# Reading a nanobody interface on a MIP18 family-like protein

The surface this nanobody covers takes in a helix near the target's N-terminus, neighbouring strands, and a stretch of loop and short helix near the C-terminus. The target is a MIP18 family-like domain-containing protein from Acidobacteriota. Every structure and binding outcome here is a computed prediction, and none has been measured in an experiment.

Target sequence: MLTEERVWEALATVMDPEIPFSIVDLGLVYGVWVLPPDAVKVQVTLTVRGCPLIHRITDDIREAVSRHTGAKQVAVEVVWDPPWNPAMASPEVQKRMGWA

Starting nanobody: QVQLVESGGGMVQPGGSLRLSCAASGFVFRANWWSWVRRAPGKGPEWVSTITGSGGVTSYAESVEGRFTISRDNAKNTLYLQMNSLKPEDTALYYCAKAFFIGGEPAYNYWGQGTQVTVSS

Residues are numbered sequentially along each chain, without an antibody numbering scheme. Each variant is compared with the reference, the best design so far, which at first is the starting nanobody.

## Valine 28 to histidine

Suppose we change valine 28 to histidine in CDR1: what happens to binding? Predicted binding decreases, and the reference stands.

The binder's Val28 rests against Glu4, Glu5 and Trp8 on the target's first helix, and its backbone hydrogen-bonds to Glu4. With histidine, the complex cannot be placed reliably. A larger, more polar ring may fit poorly where a compact hydrophobic group sits.

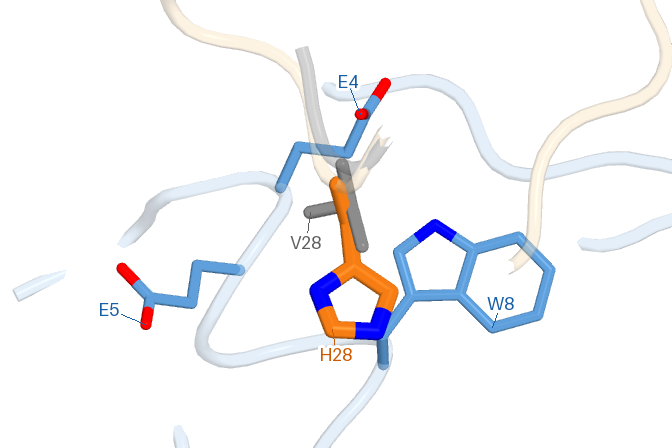
Valine 28 to histidine, with the old side chain in gray, the new one in orange, and target Glu4, Glu5 and Trp8 in blue. Only one of the repeated predictions is pictured each time, with dashes for its possible hydrogen bonds; the text follows the consensus of the predictions, so the two can differ.

## Asparagine 32 to glycine

Is the asparagine 32 to glycine variant worse at binding than the reference? Yes, it is predicted to be far worse, so asparagine stays.

Asn32, also in CDR1, hydrogen-bonds to the target's Glu4. Glycine has no side chain to offer the carboxylate, and it makes a loop more flexible. Either effect could contribute, though the variant's structure is too uncertain to tell.

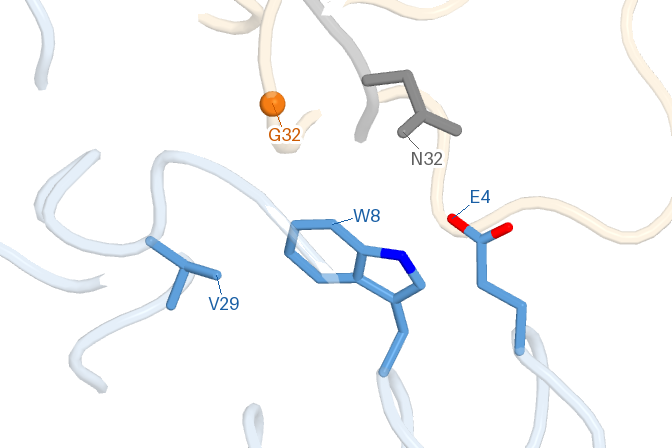
Asparagine 32 to glycine, near target Glu4, Trp8 and Val29.

## Asparagine 109 to leucine

What is asparagine 109 to leucine likely to do to binding? Likely nothing: the prediction is about the same, and the reference is unchanged.

In CDR3, Asn109 only grazes the target's Trp33. Leucine finds no lasting contact with the target, so its hydrophobic surface apparently goes unused.

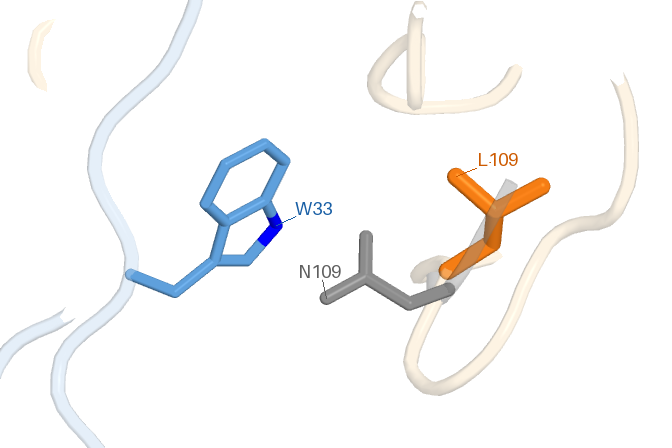
Asparagine 109 to leucine, beside target Trp33.

## Asparagine 109 to isoleucine

Does asparagine 109 to isoleucine strengthen or weaken the complex? It is predicted to do neither, and it is not carried forward.

Isoleucine does settle against the target's Trp33, which asparagine only brushes. Meanwhile, the binder's Phe101 loses contact with target Tyr30. The gain and loss may cancel, or both may matter little.

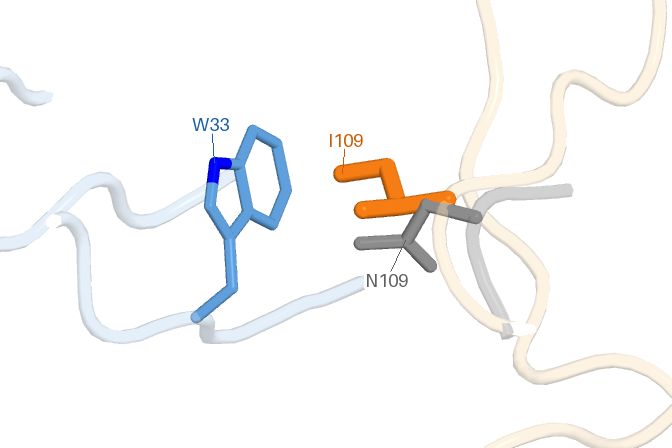
Asparagine 109 to isoleucine, beside target Trp33.

## Asparagine 32 to serine

Which way does affinity move with asparagine 32 to serine? Predicted affinity moves downward, and asparagine again stays.

No dependable pose emerges for this variant. Serine can donate a hydrogen bond, but it is shorter than asparagine and may not reach the target's Glu4. Together with the glycine result, this suggests that the position needs reach as well as polarity.

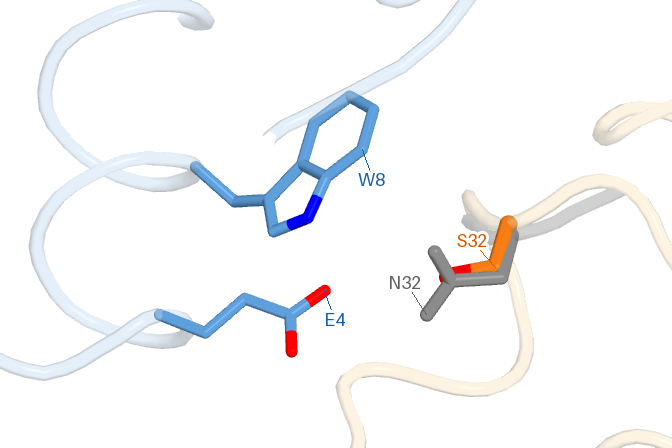
Asparagine 32 to serine, near target Glu4 and Trp8.

## Phenylalanine 100 to asparagine

Does the phenylalanine 100 to asparagine variant bind more tightly than the reference? No, its predicted binding is weaker, and it is set aside.

Phe100 in CDR3 lies against the target's Trp33, an aromatic residue on a strand. A small polar amide would cover that broad ring less well. This remains an inference, because the variant's placement on the target is uncertain.

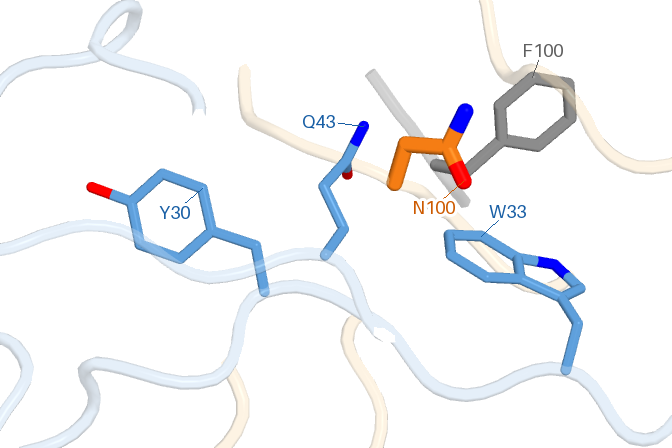
Phenylalanine 100 to asparagine, with target Tyr30, Trp33 and Gln43.

## Serine 54 to phenylalanine

If we change serine 54 to phenylalanine in CDR2, what happens to binding? Predicted binding increases, and this variant becomes the reference.

Serine hydrogen-bonds to the backbone of target Ala87 and Met88 and touches Met88. Phenylalanine gives up those bonds and spreads across target Asp25, Ala89, Ser90 and Pro91. Elsewhere, the binder's Phe101 loses contact with target Tyr30. The broader packing seems to outweigh these losses, plausibly because surface hydrogen bonds must compete with water.

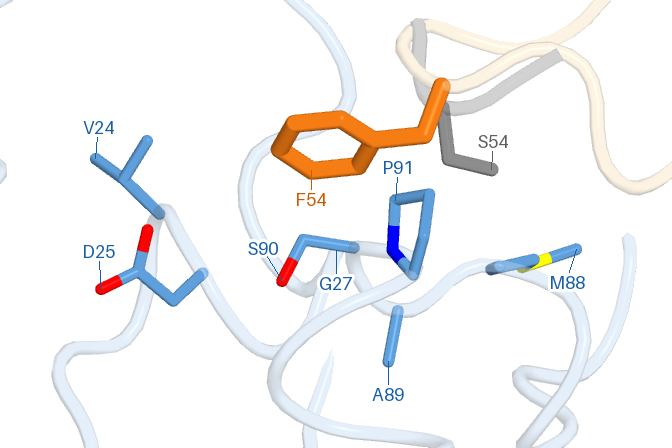
Serine 54 to phenylalanine, among target Asp25, Met88, Ala89, Ser90 and Pro91.

## Asparagine 109 to aspartate

Is the asparagine 109 to aspartate variant a poorer binder than the reference? No, the two are predicted to be comparable, so the reference holds.

In the current reference, the binder's Asn109 leans on target Trp33. Aspartate keeps that contact and adds a hydrogen bond to the same residue. The cost of stripping water from a charged group may offset the bond, or this position may simply contribute little, as leucine and isoleucine also suggest.

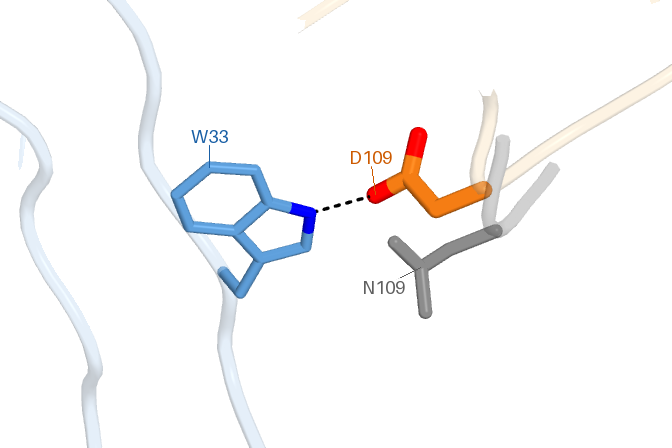
Asparagine 109 to aspartate, beside target Trp33.

## Threonine 52 to asparagine

What should we expect threonine 52 to asparagine to do to binding? It is predicted to enhance it, and the substitution joins Phe54 in the reference.

Thr52 in CDR2 scarcely reaches the target's Met88, whereas asparagine hydrogen-bonds to that residue's backbone. Its amide extends farther than threonine's hydroxyl, which probably helps. The binder's Phe101 also regains target Tyr30, while the binder's Trp33 loses target Pro82, so the new bond may not be the whole explanation.

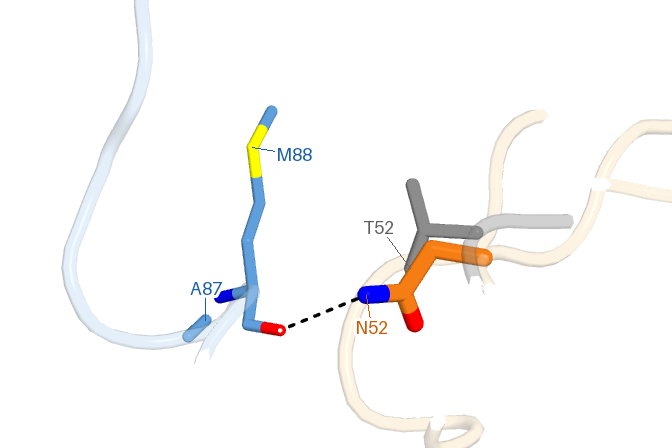
Threonine 52 to asparagine, near target Ala87 and Met88.

## Alanine 31 to tyrosine

Does alanine 31 to tyrosine make the complex stronger or weaker? Stronger, by prediction, and Tyr31 is carried into the reference.

Ala31 in CDR1 offers only a methyl group to the target's Trp8. Tyrosine keeps that contact and extends to target Val24. The ring presumably buries hydrophobic surface that alanine leaves uncovered.

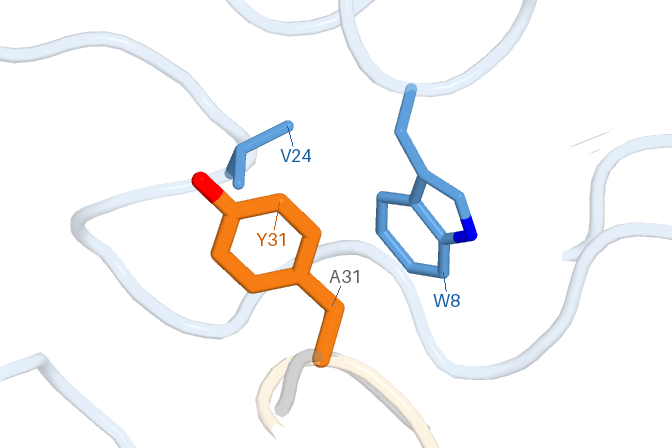
Alanine 31 to tyrosine, with target Trp8 and Val24.

## Phenylalanine 101 to valine

In which direction does phenylalanine 101 to valine move affinity? Computed affinity falls steeply, and the reference keeps phenylalanine.

Phe101 in CDR3 nestles against target Tyr30 and Pro82, while its backbone hydrogen-bonds to target Gln43. Valine retains only a glancing contact with Gln43. The binder's Trp33 recovers target Pro82, evidently without compensating. A short, branched side chain probably cannot span this site, and the lost backbone bond suggests that the ring also helps position the loop.

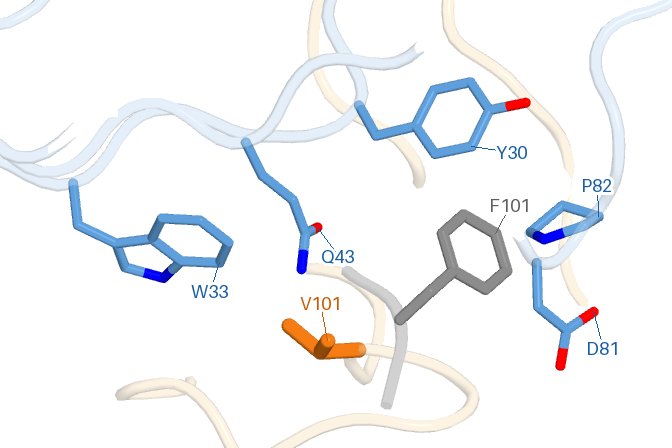
Phenylalanine 101 to valine, with target Tyr30, Gln43 and Pro82.

## Phenylalanine 100 to threonine

Does the phenylalanine 100 to threonine variant hold the target more tightly than the reference? No, modelled binding is weaker, so Phe100 remains.

Here the binder's Phe100 contacts target Trp33 and Gln43, while threonine merely skims Trp33. Other CDR3 contacts shift. The backbone bond to target Gln43 passes from Phe101 to Ile102, the Gly103 backbone bonds to target Lys41, and Glu105 meets target Trp33. These contacts apparently cannot replace the aromatic packing, which fits the asparagine result at this position.

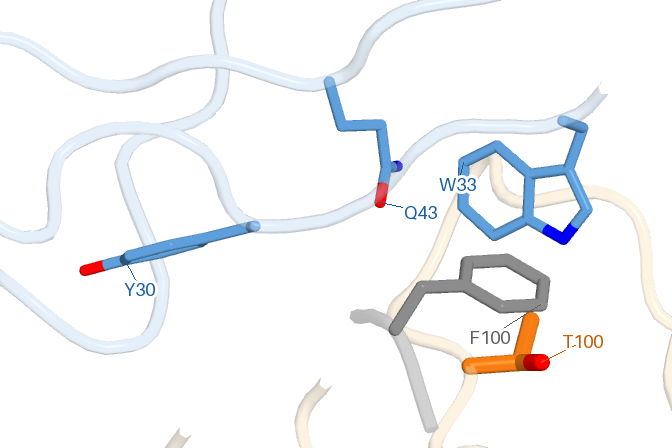
Phenylalanine 100 to threonine, with target Tyr30, Trp33 and Gln43.

## Phenylalanine 54 to threonine

Say we change phenylalanine 54 to threonine: how does binding respond? Predicted binding decreases, and Phe54 is retained.

Threonine hydrogen-bonds to the backbone of target Met88 and Ala89 and sits against those residues and Ser90. It lacks the ring's contacts with target Asp25 and Pro91, and the binder's Lys98 loses its bond to the backbone of target Val32. As with serine, a small hydroxyl side chain seems to be worth less here than a broad ring.

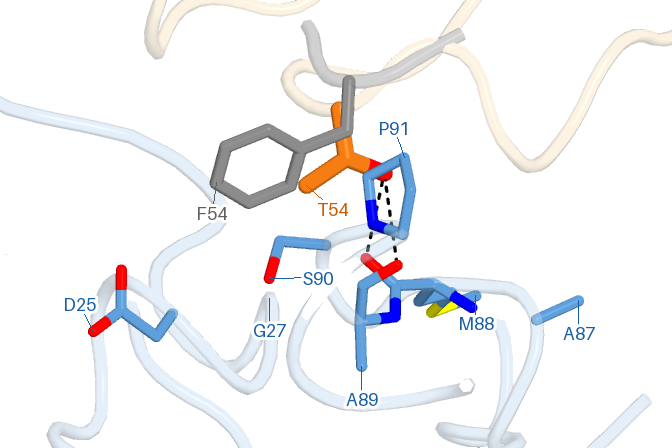
Phenylalanine 54 to threonine, among target Asp25, Met88, Ala89, Ser90 and Pro91.

## Tryptophan 34 to methionine

Is the tryptophan 34 to methionine variant worse at binding than the reference? No, it is predicted to be better, and it becomes the reference.

Neither side chain at this CDR1 position makes a persistent contact with the target, and the binder's Lys98 loses its bond to the backbone of target Val32. The contacts therefore do not explain the gain. This position usually points into a nanobody's core, so methionine might alter how the loop is supported, but that is conjecture.

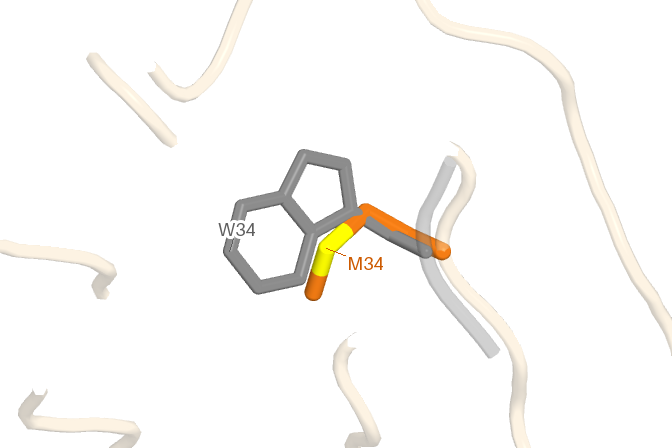
Tryptophan 34 to methionine, with no target residue near enough to be drawn.

## Tyrosine 31 to phenylalanine

What is the likely effect of tyrosine 31 to phenylalanine? Likely none: predicted binding is about the same, and tyrosine stays in the reference.

Both rings lie against target Trp8 and Val24. Since the side chains differ only by a hydroxyl, the comparison suggests that the ring does the useful work.

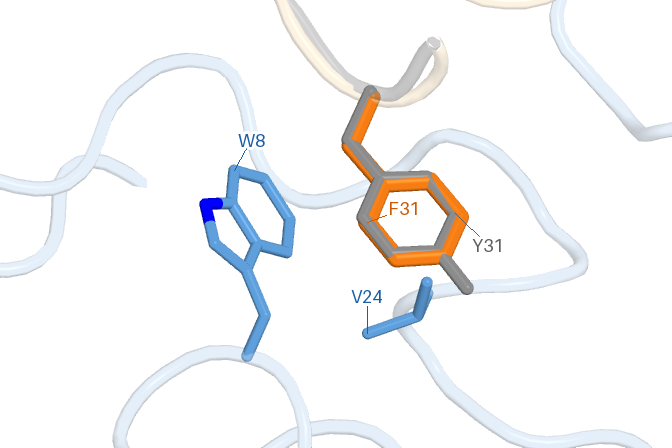
Tyrosine 31 to phenylalanine, with target Trp8 and Val24.

## Phenylalanine 101 to asparagine

Does phenylalanine 101 to asparagine strengthen or weaken the complex? It is predicted to weaken it, and the reference is kept.

Asparagine hydrogen-bonds to target Gln43 but gives up the ring's packing against target Tyr30 and Pro82. Other binder residues fill in: Trp33 meets target Pro82, and Ile102 contacts target Tyr30 and bonds through its backbone to Gln43. Even so, neither this polar replacement nor hydrophobic valine matches phenylalanine, which points to the ring's size and shape.

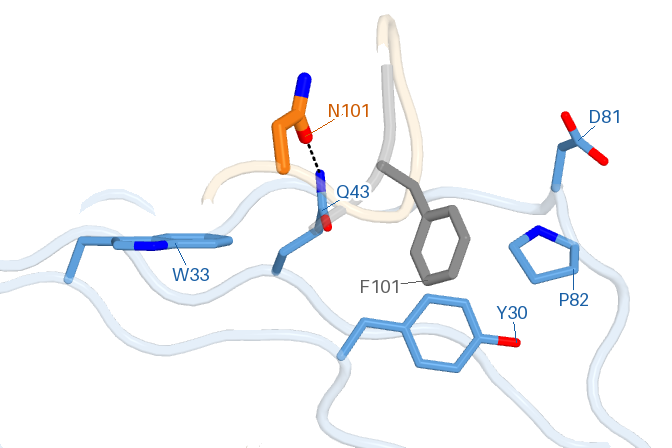
Phenylalanine 101 to asparagine, with target Tyr30, Gln43 and Pro82.

## The resulting nanobody

The best design overall carries serine 54 to phenylalanine, threonine 52 to asparagine, alanine 31 to tyrosine and tryptophan 34 to methionine. It is predicted to bind far better than the starting nanobody, and its interface is modelled with confidence.

Final sequence: QVQLVESGGGMVQPGGSLRLSCAASGFVFRYNWMSWVRRAPGKGPEWVSTINGFGGVTSYAESVEGRFTISRDNAKNTLYLQMNSLKPEDTALYYCAKAFFIGGEPAYNYWGQGTQVTVSS

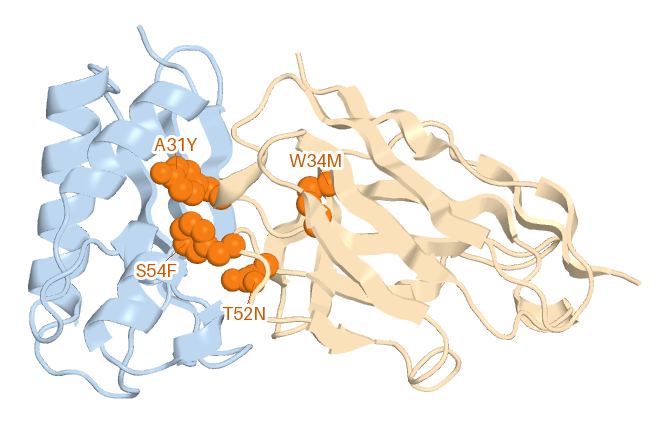
The whole final complex, with the target in pale blue, the binder in pale orange, and the side chains that differ from the start as orange spheres.

## What this target wants from a binder

The predictions favor aromatic rings in all three binding loops. In CDR1, tyrosine or phenylalanine at position 31 covers target Trp8 and Val24. In CDR2, Phe54 spans target Val24, Asp25 and Ala89 through Pro91. In CDR3, Phe100 meets target Trp33, while Phe101 rests on target Tyr30 and Pro82 with its backbone bonded to Gln43.

Around those rings, the predictions favor Asn32 for bonding to target Glu4, Asn52 for reaching the backbone of target Met88, and compact Val28 against the first helix. They also prefer methionine to tryptophan at binder position 34, for no reason visible in the contacts. The binder's Trp33 and Val57 both touch target Met88, but no variant tests them. Binder position 109 is indifferent to the substitutions tried.

The predictions argue against small side chains at binder positions 54, 100 and 101, against shortening Asn32, and against histidine at position 28. On this surface, they favor keeping a well-seated ring over trading it for new hydrogen bonds.